The target was a VOC family protein.

Target sequence: MEFPFGQPIDAVIQFAYTVPDLAAEMRWWTDELGVGPWFVSDRIGGEGSTYRGEPGRAEFALALAFSGHTMVELIQTLDDEPSIYKEAYERHGYGFHHVAKAVPNVTGAWRASLDWDGTRPLRDFAELLPA

Starting binder sequence: KKVRMLDPEGPEGFDEELTYAEAAERLREMVESGEISREEARKNALALRELLYRQYGDDPDEEFLEELQELTEAAAPLFPPPNQ

Structure prediction before any mutation:
């Protein structure tokens, strides 16, 4: 069942950032920008994850909060395993990583779209950006 | 699976590890108490759903579907009925 009211279709619905210290960054966003509440997973990824179509091993801590209609995602890598977040770090350090765009519903499946006109559903949009 | 809910305006130590359904129930309680609006609670339920997807990653199974159903049922009162 989908939630019947969500973010607008065809809108940018998320901004995501890689950060060196998740707790400190959440505190900054809360104290300086008033963003919260936060929903946090201290450990995500590892066994069962994928990285560029192959089994992945990297683990992350993840925090989500809304700012208006846009969700803010903060991501901290917890190890040195390869990941799209480590790729971004090697290119330009911490900071802005990707956006997500809401797309029309594709029945019963989340779909990766890597072409220029689409963003993957919320589950897997990080691979589309920051290219 | 569990999620931590951090409320910047909550009491000291409000940093509870909850199931996804329990977090949705907490959002409903906050709406009933007037602490947050229903619109704000709906957005937070979307954040919970996204995090649940992220915790199961690319290998969702029957356990994922059960958790997603439980979250959806717990959050349902925040949303209008589907035929409206």
């Amino acid at each position: 069942m989908e939630f019947p009211f969500g973010q607008p279709i065809d809108a940018v619905i998320q901004f995501a950032y890689t950060v060196p210290d998740l707790a400190a960054e959440m505190r900054w966003w809360t104290d300086e920008l008033g963003v919260g509440p936060w929903f946090v997973s201290d450990r995500i990824g590892g066994e069962g994850s994928t990285y560029r179509g192959e089994p992945g091993r990297a683990e992350f801590a993840l925090a989500l909060a809304f700012s208006g209609h846009t969700m803010v995602e903060l991501i901290q890598t917890l190890d040195d395993e390869p990941s799209i977040y480590k790729e971004a770090y090697e290119r330009h350090g911490y900071g802005f990583h990707h956006v997500a765009k809401a797309v029309p519903n594709v029945t019963g499946a989340w779909r990766a779209s890597l072409d220029w006109d689409g963003t993957r559903p919320l589950r897997d949009f990080a691979e589309l950006l920051p290219a | 699976k569990k999620v931590r809910m951090l409320d910047p305006e909550g009491p000291e130590g409000f940093d509870e590890e909850l199931t996804y359904a329990e977090a949705a129930e907490r959002l409903r309680e906050m709406v009933e108490s007037g602490e947050i609006s229903r619109e704000e609670a709906r957005k937070n339920a979307l954040a919970l759903r996204e995090l649940l997807y992220r915790q199961y990653g690319d290998d969702p199974d029957e356990e994922f579907l059960e958790e997603l159903q439980e979250l959806t049922e717990a959050a349902a009162p925040l949303f209008p009925p589907p035929n409206q």

All structures and binding outcomes here were computed, not measured.

The first candidate carried R54->P in the binder's second helix, and the thing to know is that it weakened the predicted interaction. Arginine had formed a salt bridge with target E73 and a hydrogen bond to Y85. Proline lay against target I44 and L62 but could make neither polar contact, and may also have strained the helix.

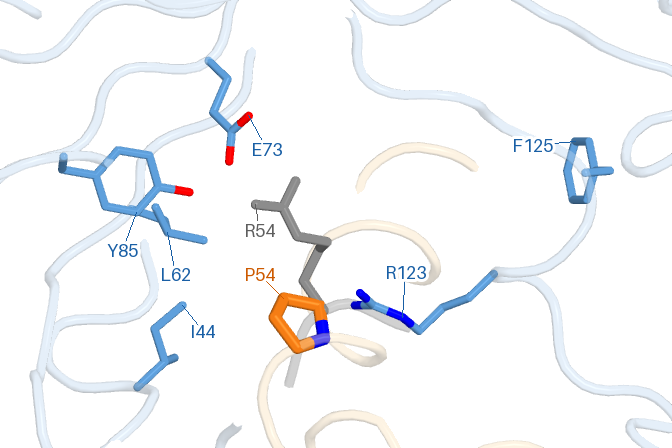
R54->P near target I44, L62, E73 and Y85, with the old side chain gray, the new one orange and target residues blue. Only one of the repeated predictions is pictured each time, with dashes for its possible hydrogen bonds; the text counts only contacts that most of the models share.

With N44->Q, in the same helix, modelled engagement fell below that of the running best, still the starting design. Both amides touched target P37 and F39, but the binder moved and its Q55 lost packing against target S41 and I44. The extra methylene may have been hard to accommodate.

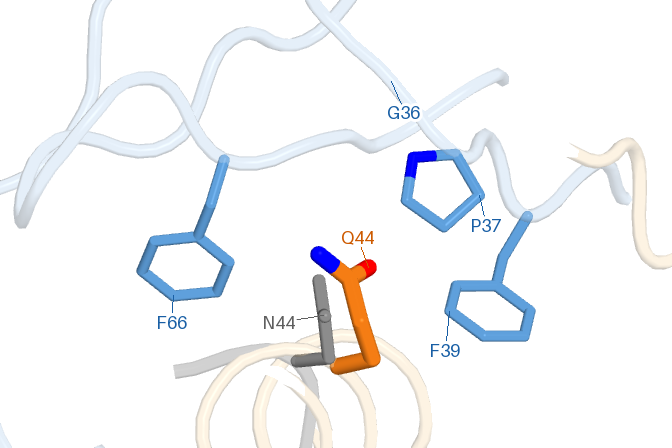
N44->Q beside target P37 and F39.

Set against the running best, K43->E in the second helix gave a tie in predicted binding. Glutamate kept the contact with target F66 and traded a hydrogen bond to the G68 backbone for one to H69, so this target loop seemed to accept either charge.

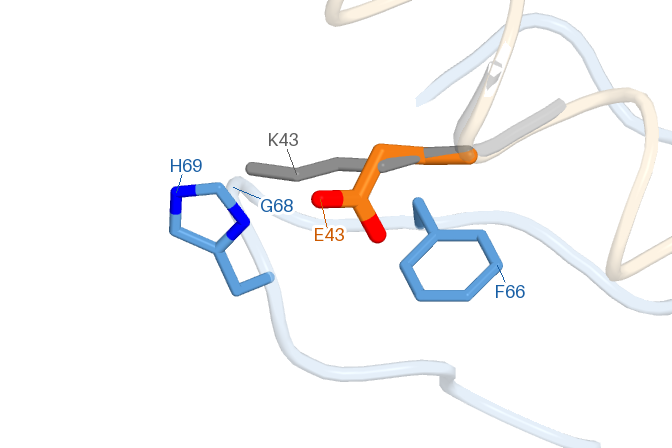
K43->E with target F66, G68 and H69.

After R54->E, the binder was expected to lose affinity. Glutamate found salt bridges with target R111 and R123, but gave up the Y85 hydrogen bond and put a negative charge beside E73. Together with the proline result, this suggested that arginine's polar partners were hard to replace.

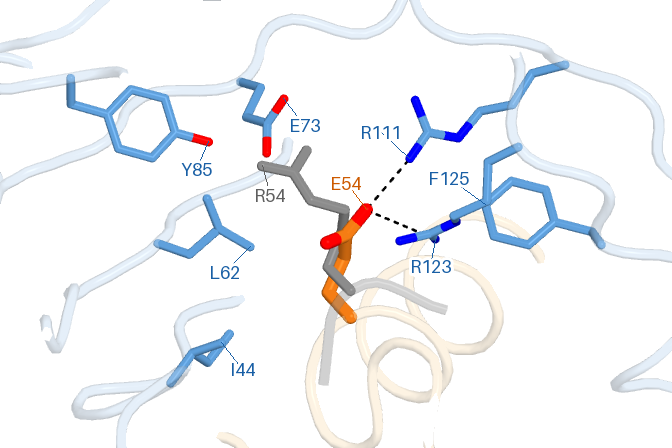
R54->E among target E73, Y85, R111 and R123.

The point about F79->D, in the binder's C-terminal loop, is that it left the predicted interaction essentially alone. The ring had rested on target F3, P4 and F5, whereas aspartate found no lasting partner. That hydrophobic contact appeared dispensable.

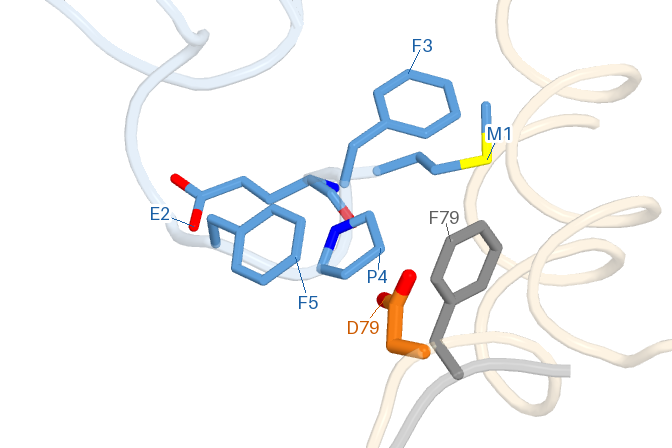
F79->D near target F3, P4 and F5.

The effect of R4->I, in the binder's first strand, was to reduce computed engagement. The backbone hydrogen bond with target V40 survived, but isoleucine could only touch D42, where arginine had made a salt bridge. Losing that charge pair probably mattered, though binder L6 also lost packing against target W38.

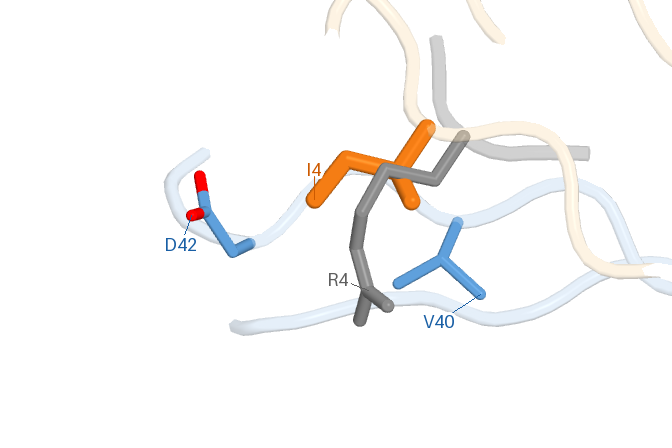
R4->I alongside target V40 and D42.

Between N44->V and the running best, the predicted advantage went to the running best by a wide margin. Valine kept target F39 but lost P37, and binder V3 and L48 came away from F39. A beta-branched side chain suits a helix poorly and may have unsettled the packing of helix and strand together.

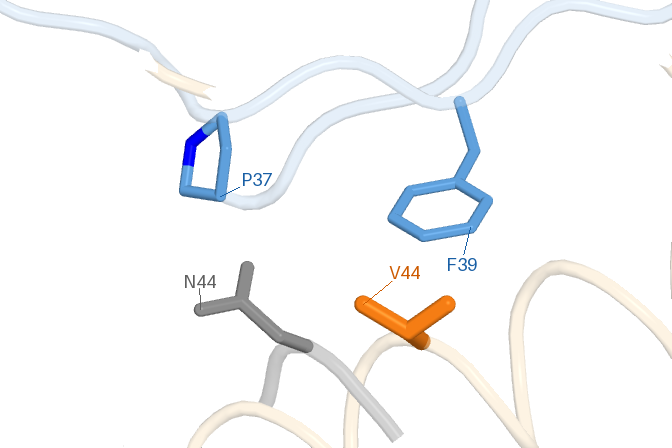
N44->V next to target P37 and F39.

After A45->S in the second helix, expected affinity was on a par with the running best. Alanine had touched target F3, while the more polar serine held no consistent contact, suggesting that this small patch contributed little.

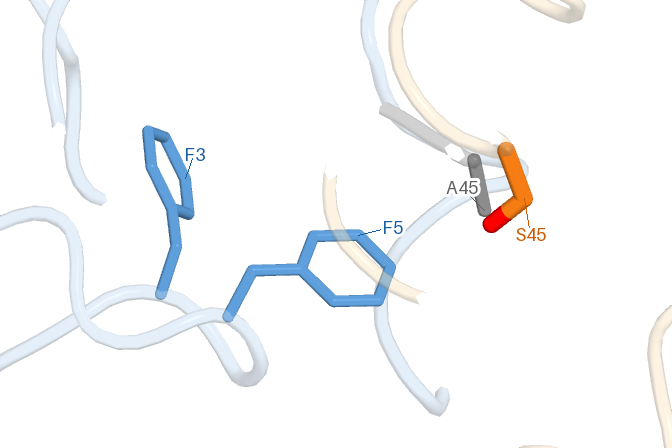
A45->S near target F3 and F5.

The loop substitution P60->D left the modelled interaction much as it was. Neither residue engaged the target steadily, and a hydrogen bond from binder D58 to target T50 disappeared at no evident cost.

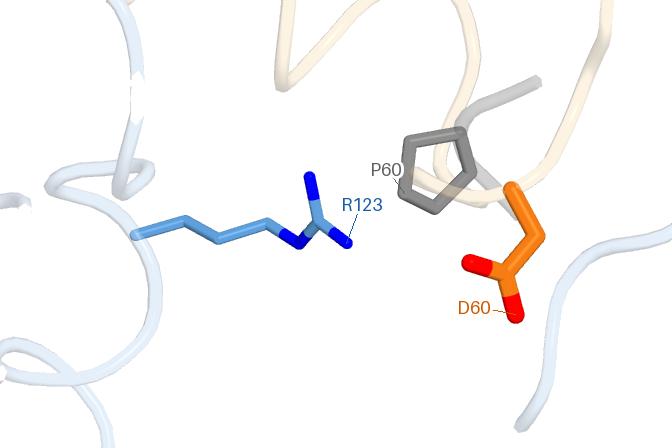
P60->D with target R123.

With L48->A in the second helix, predicted engagement was comparable to the running best. Alanine still reached target F39, so leucine's bulk seemed unnecessary. Gains elsewhere, including a salt bridge from binder E50 to target R111, may have balanced the contacts that were lost.

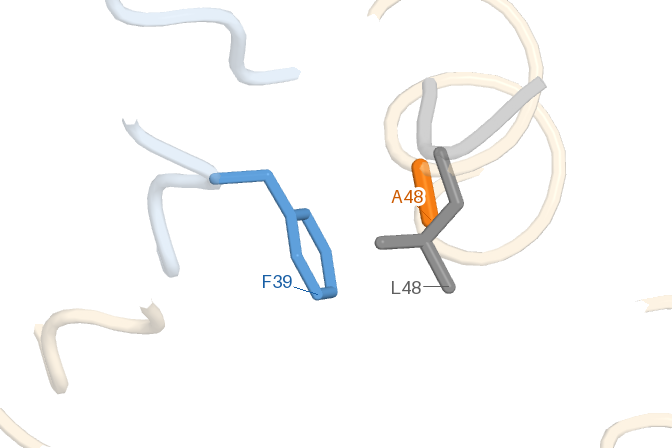
L48->A beside target F39.

Comparing E50->Y, also in the second helix, with the running best produced a tie in computed binding. Tyrosine retained glutamate's contacts with target L64 and M71, reached F125 and hydrogen-bonded to E73. The contacts did not explain why these additions brought no benefit.

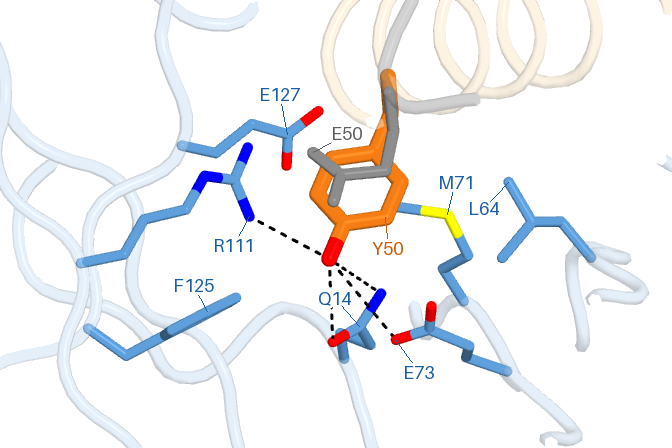
E50->Y among target L64, M71, E73 and F125.

After L51->K, one residue along, the binder was predicted to suffer a large loss of affinity. Leucine had nestled among target F39, V40, S41, L62 and L64. The lysine candidate could not be placed reliably, so its contacts were unknown, but burying a charge in that mostly hydrophobic site was the likely problem.

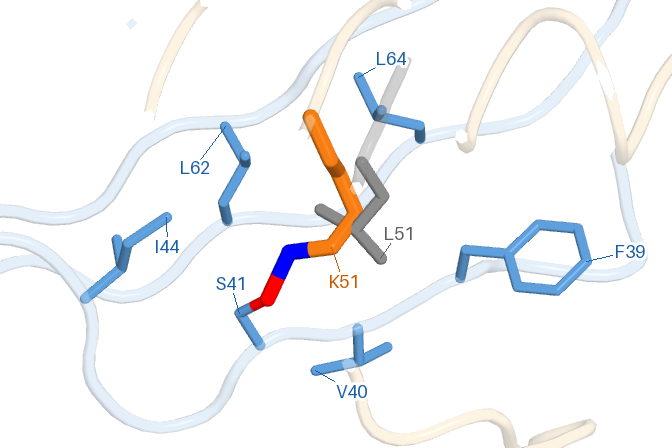
L51->K with target F39, V40, S41, L62 and L64.

In the binder's third helix, T72->S made little difference to the predicted interaction, and the starting design remained the running best. Serine, a methyl group smaller, let go of target M1 and F3, again suggesting that individual contacts at the target's very N-terminus were expendable.

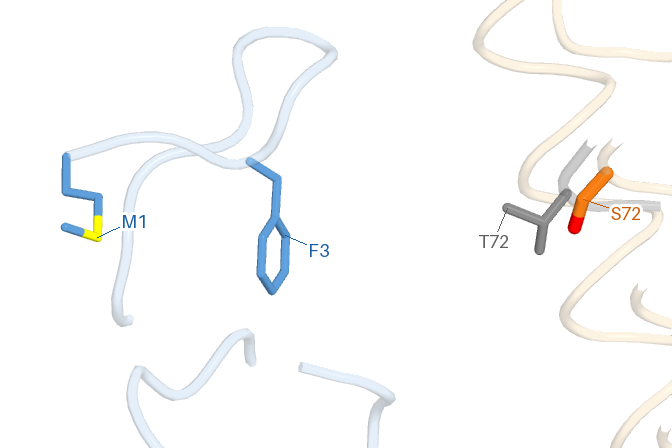
T72->S near target M1 and F3.

The effect of Y53->F, in the second helix, was to improve modelled engagement, and this candidate became the running best. Tyrosine had hydrogen-bonded to target W110 and leaned against it and R123; phenylalanine met P121 and R123. The binder resettled, bringing its A45 and L46 against target W110 and its K43 against target F5, while its F79 disengaged. Removing the hydroxyl may have allowed a better hydrophobic fit along the helix.

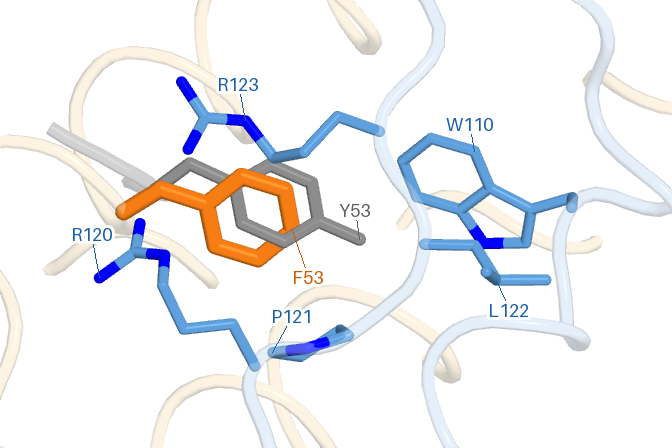
Y53->F among target W110, P121 and R123.

When R49->Y was added in the same helix, the predicted advantage went to the candidate, and both substitutions were carried forward. In the running best, arginine had hydrogen-bonded to target S113 and the W110 backbone and formed a salt bridge with D124. Tyrosine instead lay against target F5, joined by binder R42 and A45 as the binder repositioned. Gathering around that aromatic ring plausibly outweighed the lost polar contacts.

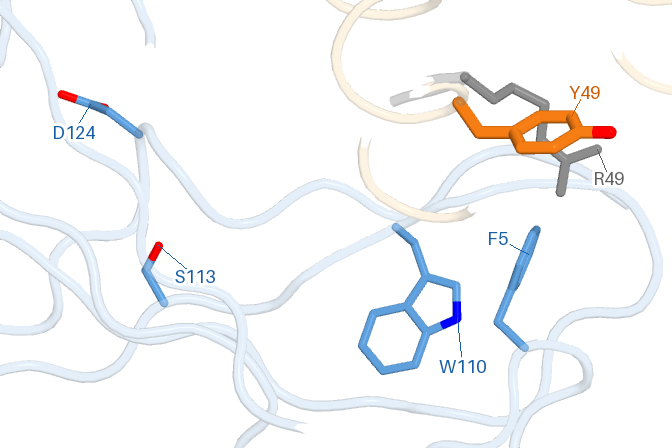
R49->Y with target F5, W110, S113 and D124.

After P11->I, in a binder loop, expected affinity stayed level with the new running best. Proline had made no regular contact, whereas isoleucine reached target A23, M26, R27 and W38. Binder E17 also came close to target D42, and repulsion between them may have offset the added packing.

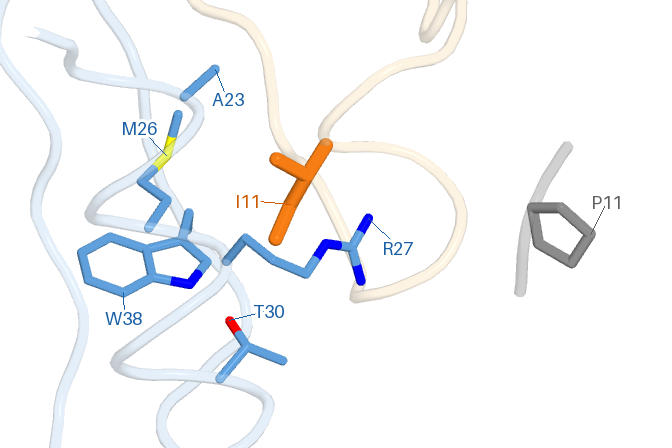
P11->I near target A23, M26, R27 and W38, with the old binder superimposed on the new pose.

The thing to know about P8->K, another loop substitution, is that it left the computed interaction about the same. Proline's contact with target T30 gave way to one with G36 and a hydrogen bond to the G34 backbone, while binder L6 parted from target M26. It looked like an even exchange.

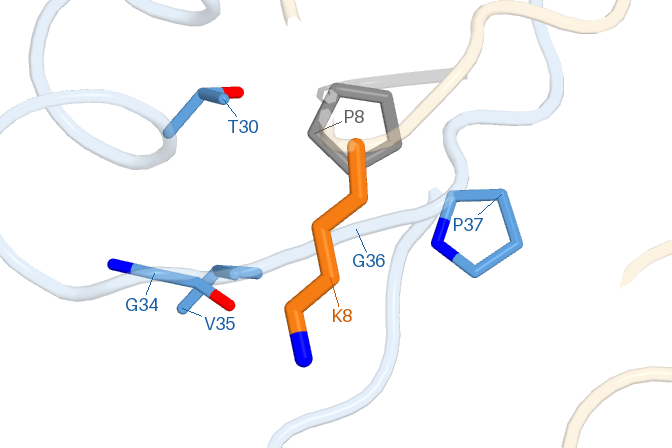
P8->K beside target T30, G34 and G36.

With L65->E in the third helix, predicted engagement was comparable to the running best. Neither side chain had a stable contact with the target, which probably explained why a charge was tolerated there.

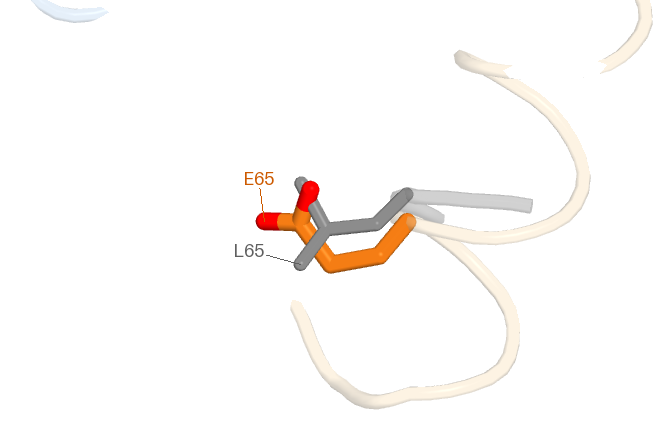
L65->E, with no target residue close enough to be drawn.

The best design overall carried Y53->F and R49->Y. It was predicted to bind far better than the start, with a confidently modelled interface.

Final binder sequence: KKVRMLDPEGPEGFDEELTYAEAAERLREMVESGEISREEARKNALALYELLFRQYGDDPDEEFLEELQELTEAAAPLFPPPNQ

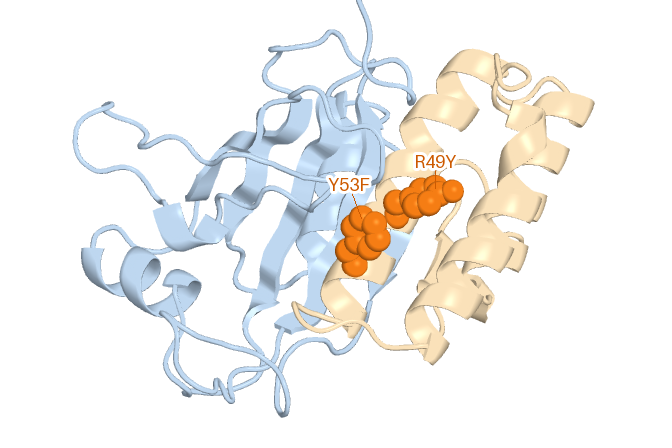
The whole final complex, with the target pale blue, the binder pale orange and side chains that differ from the start as orange spheres.

The predictions favored a binder that surrounded target F39 with a strand and a helix. In the strand, binder R4 and L6 made backbone hydrogen bonds with target V40 and W38, and arginine at position 4 paired with target D42. In the helix, the preferred binder residues were a hydrophobic leucine at 51 against target F39, L62 and L64, a compact asparagine at 44 beside F39, and an arginine at 54 reaching target E73 and Y85.

The modelled gains came from phenylalanine at binder position 53 and then tyrosine at 49, against target F5. The latter was tested only alongside the former, and binder F53 ended without a persistent target contact, so its role may have been indirect. Binder positions 8, 11, 43, 45, 48, 50, 60, 65, 72 and 79 each tolerated the one substitution tried, and extra contacts alone promised no gain. Above all, the predictions favored avoiding lysine at 51 and valine at 44, and also avoiding a longer amide at 44 or the loss of arginine at 4 or 54.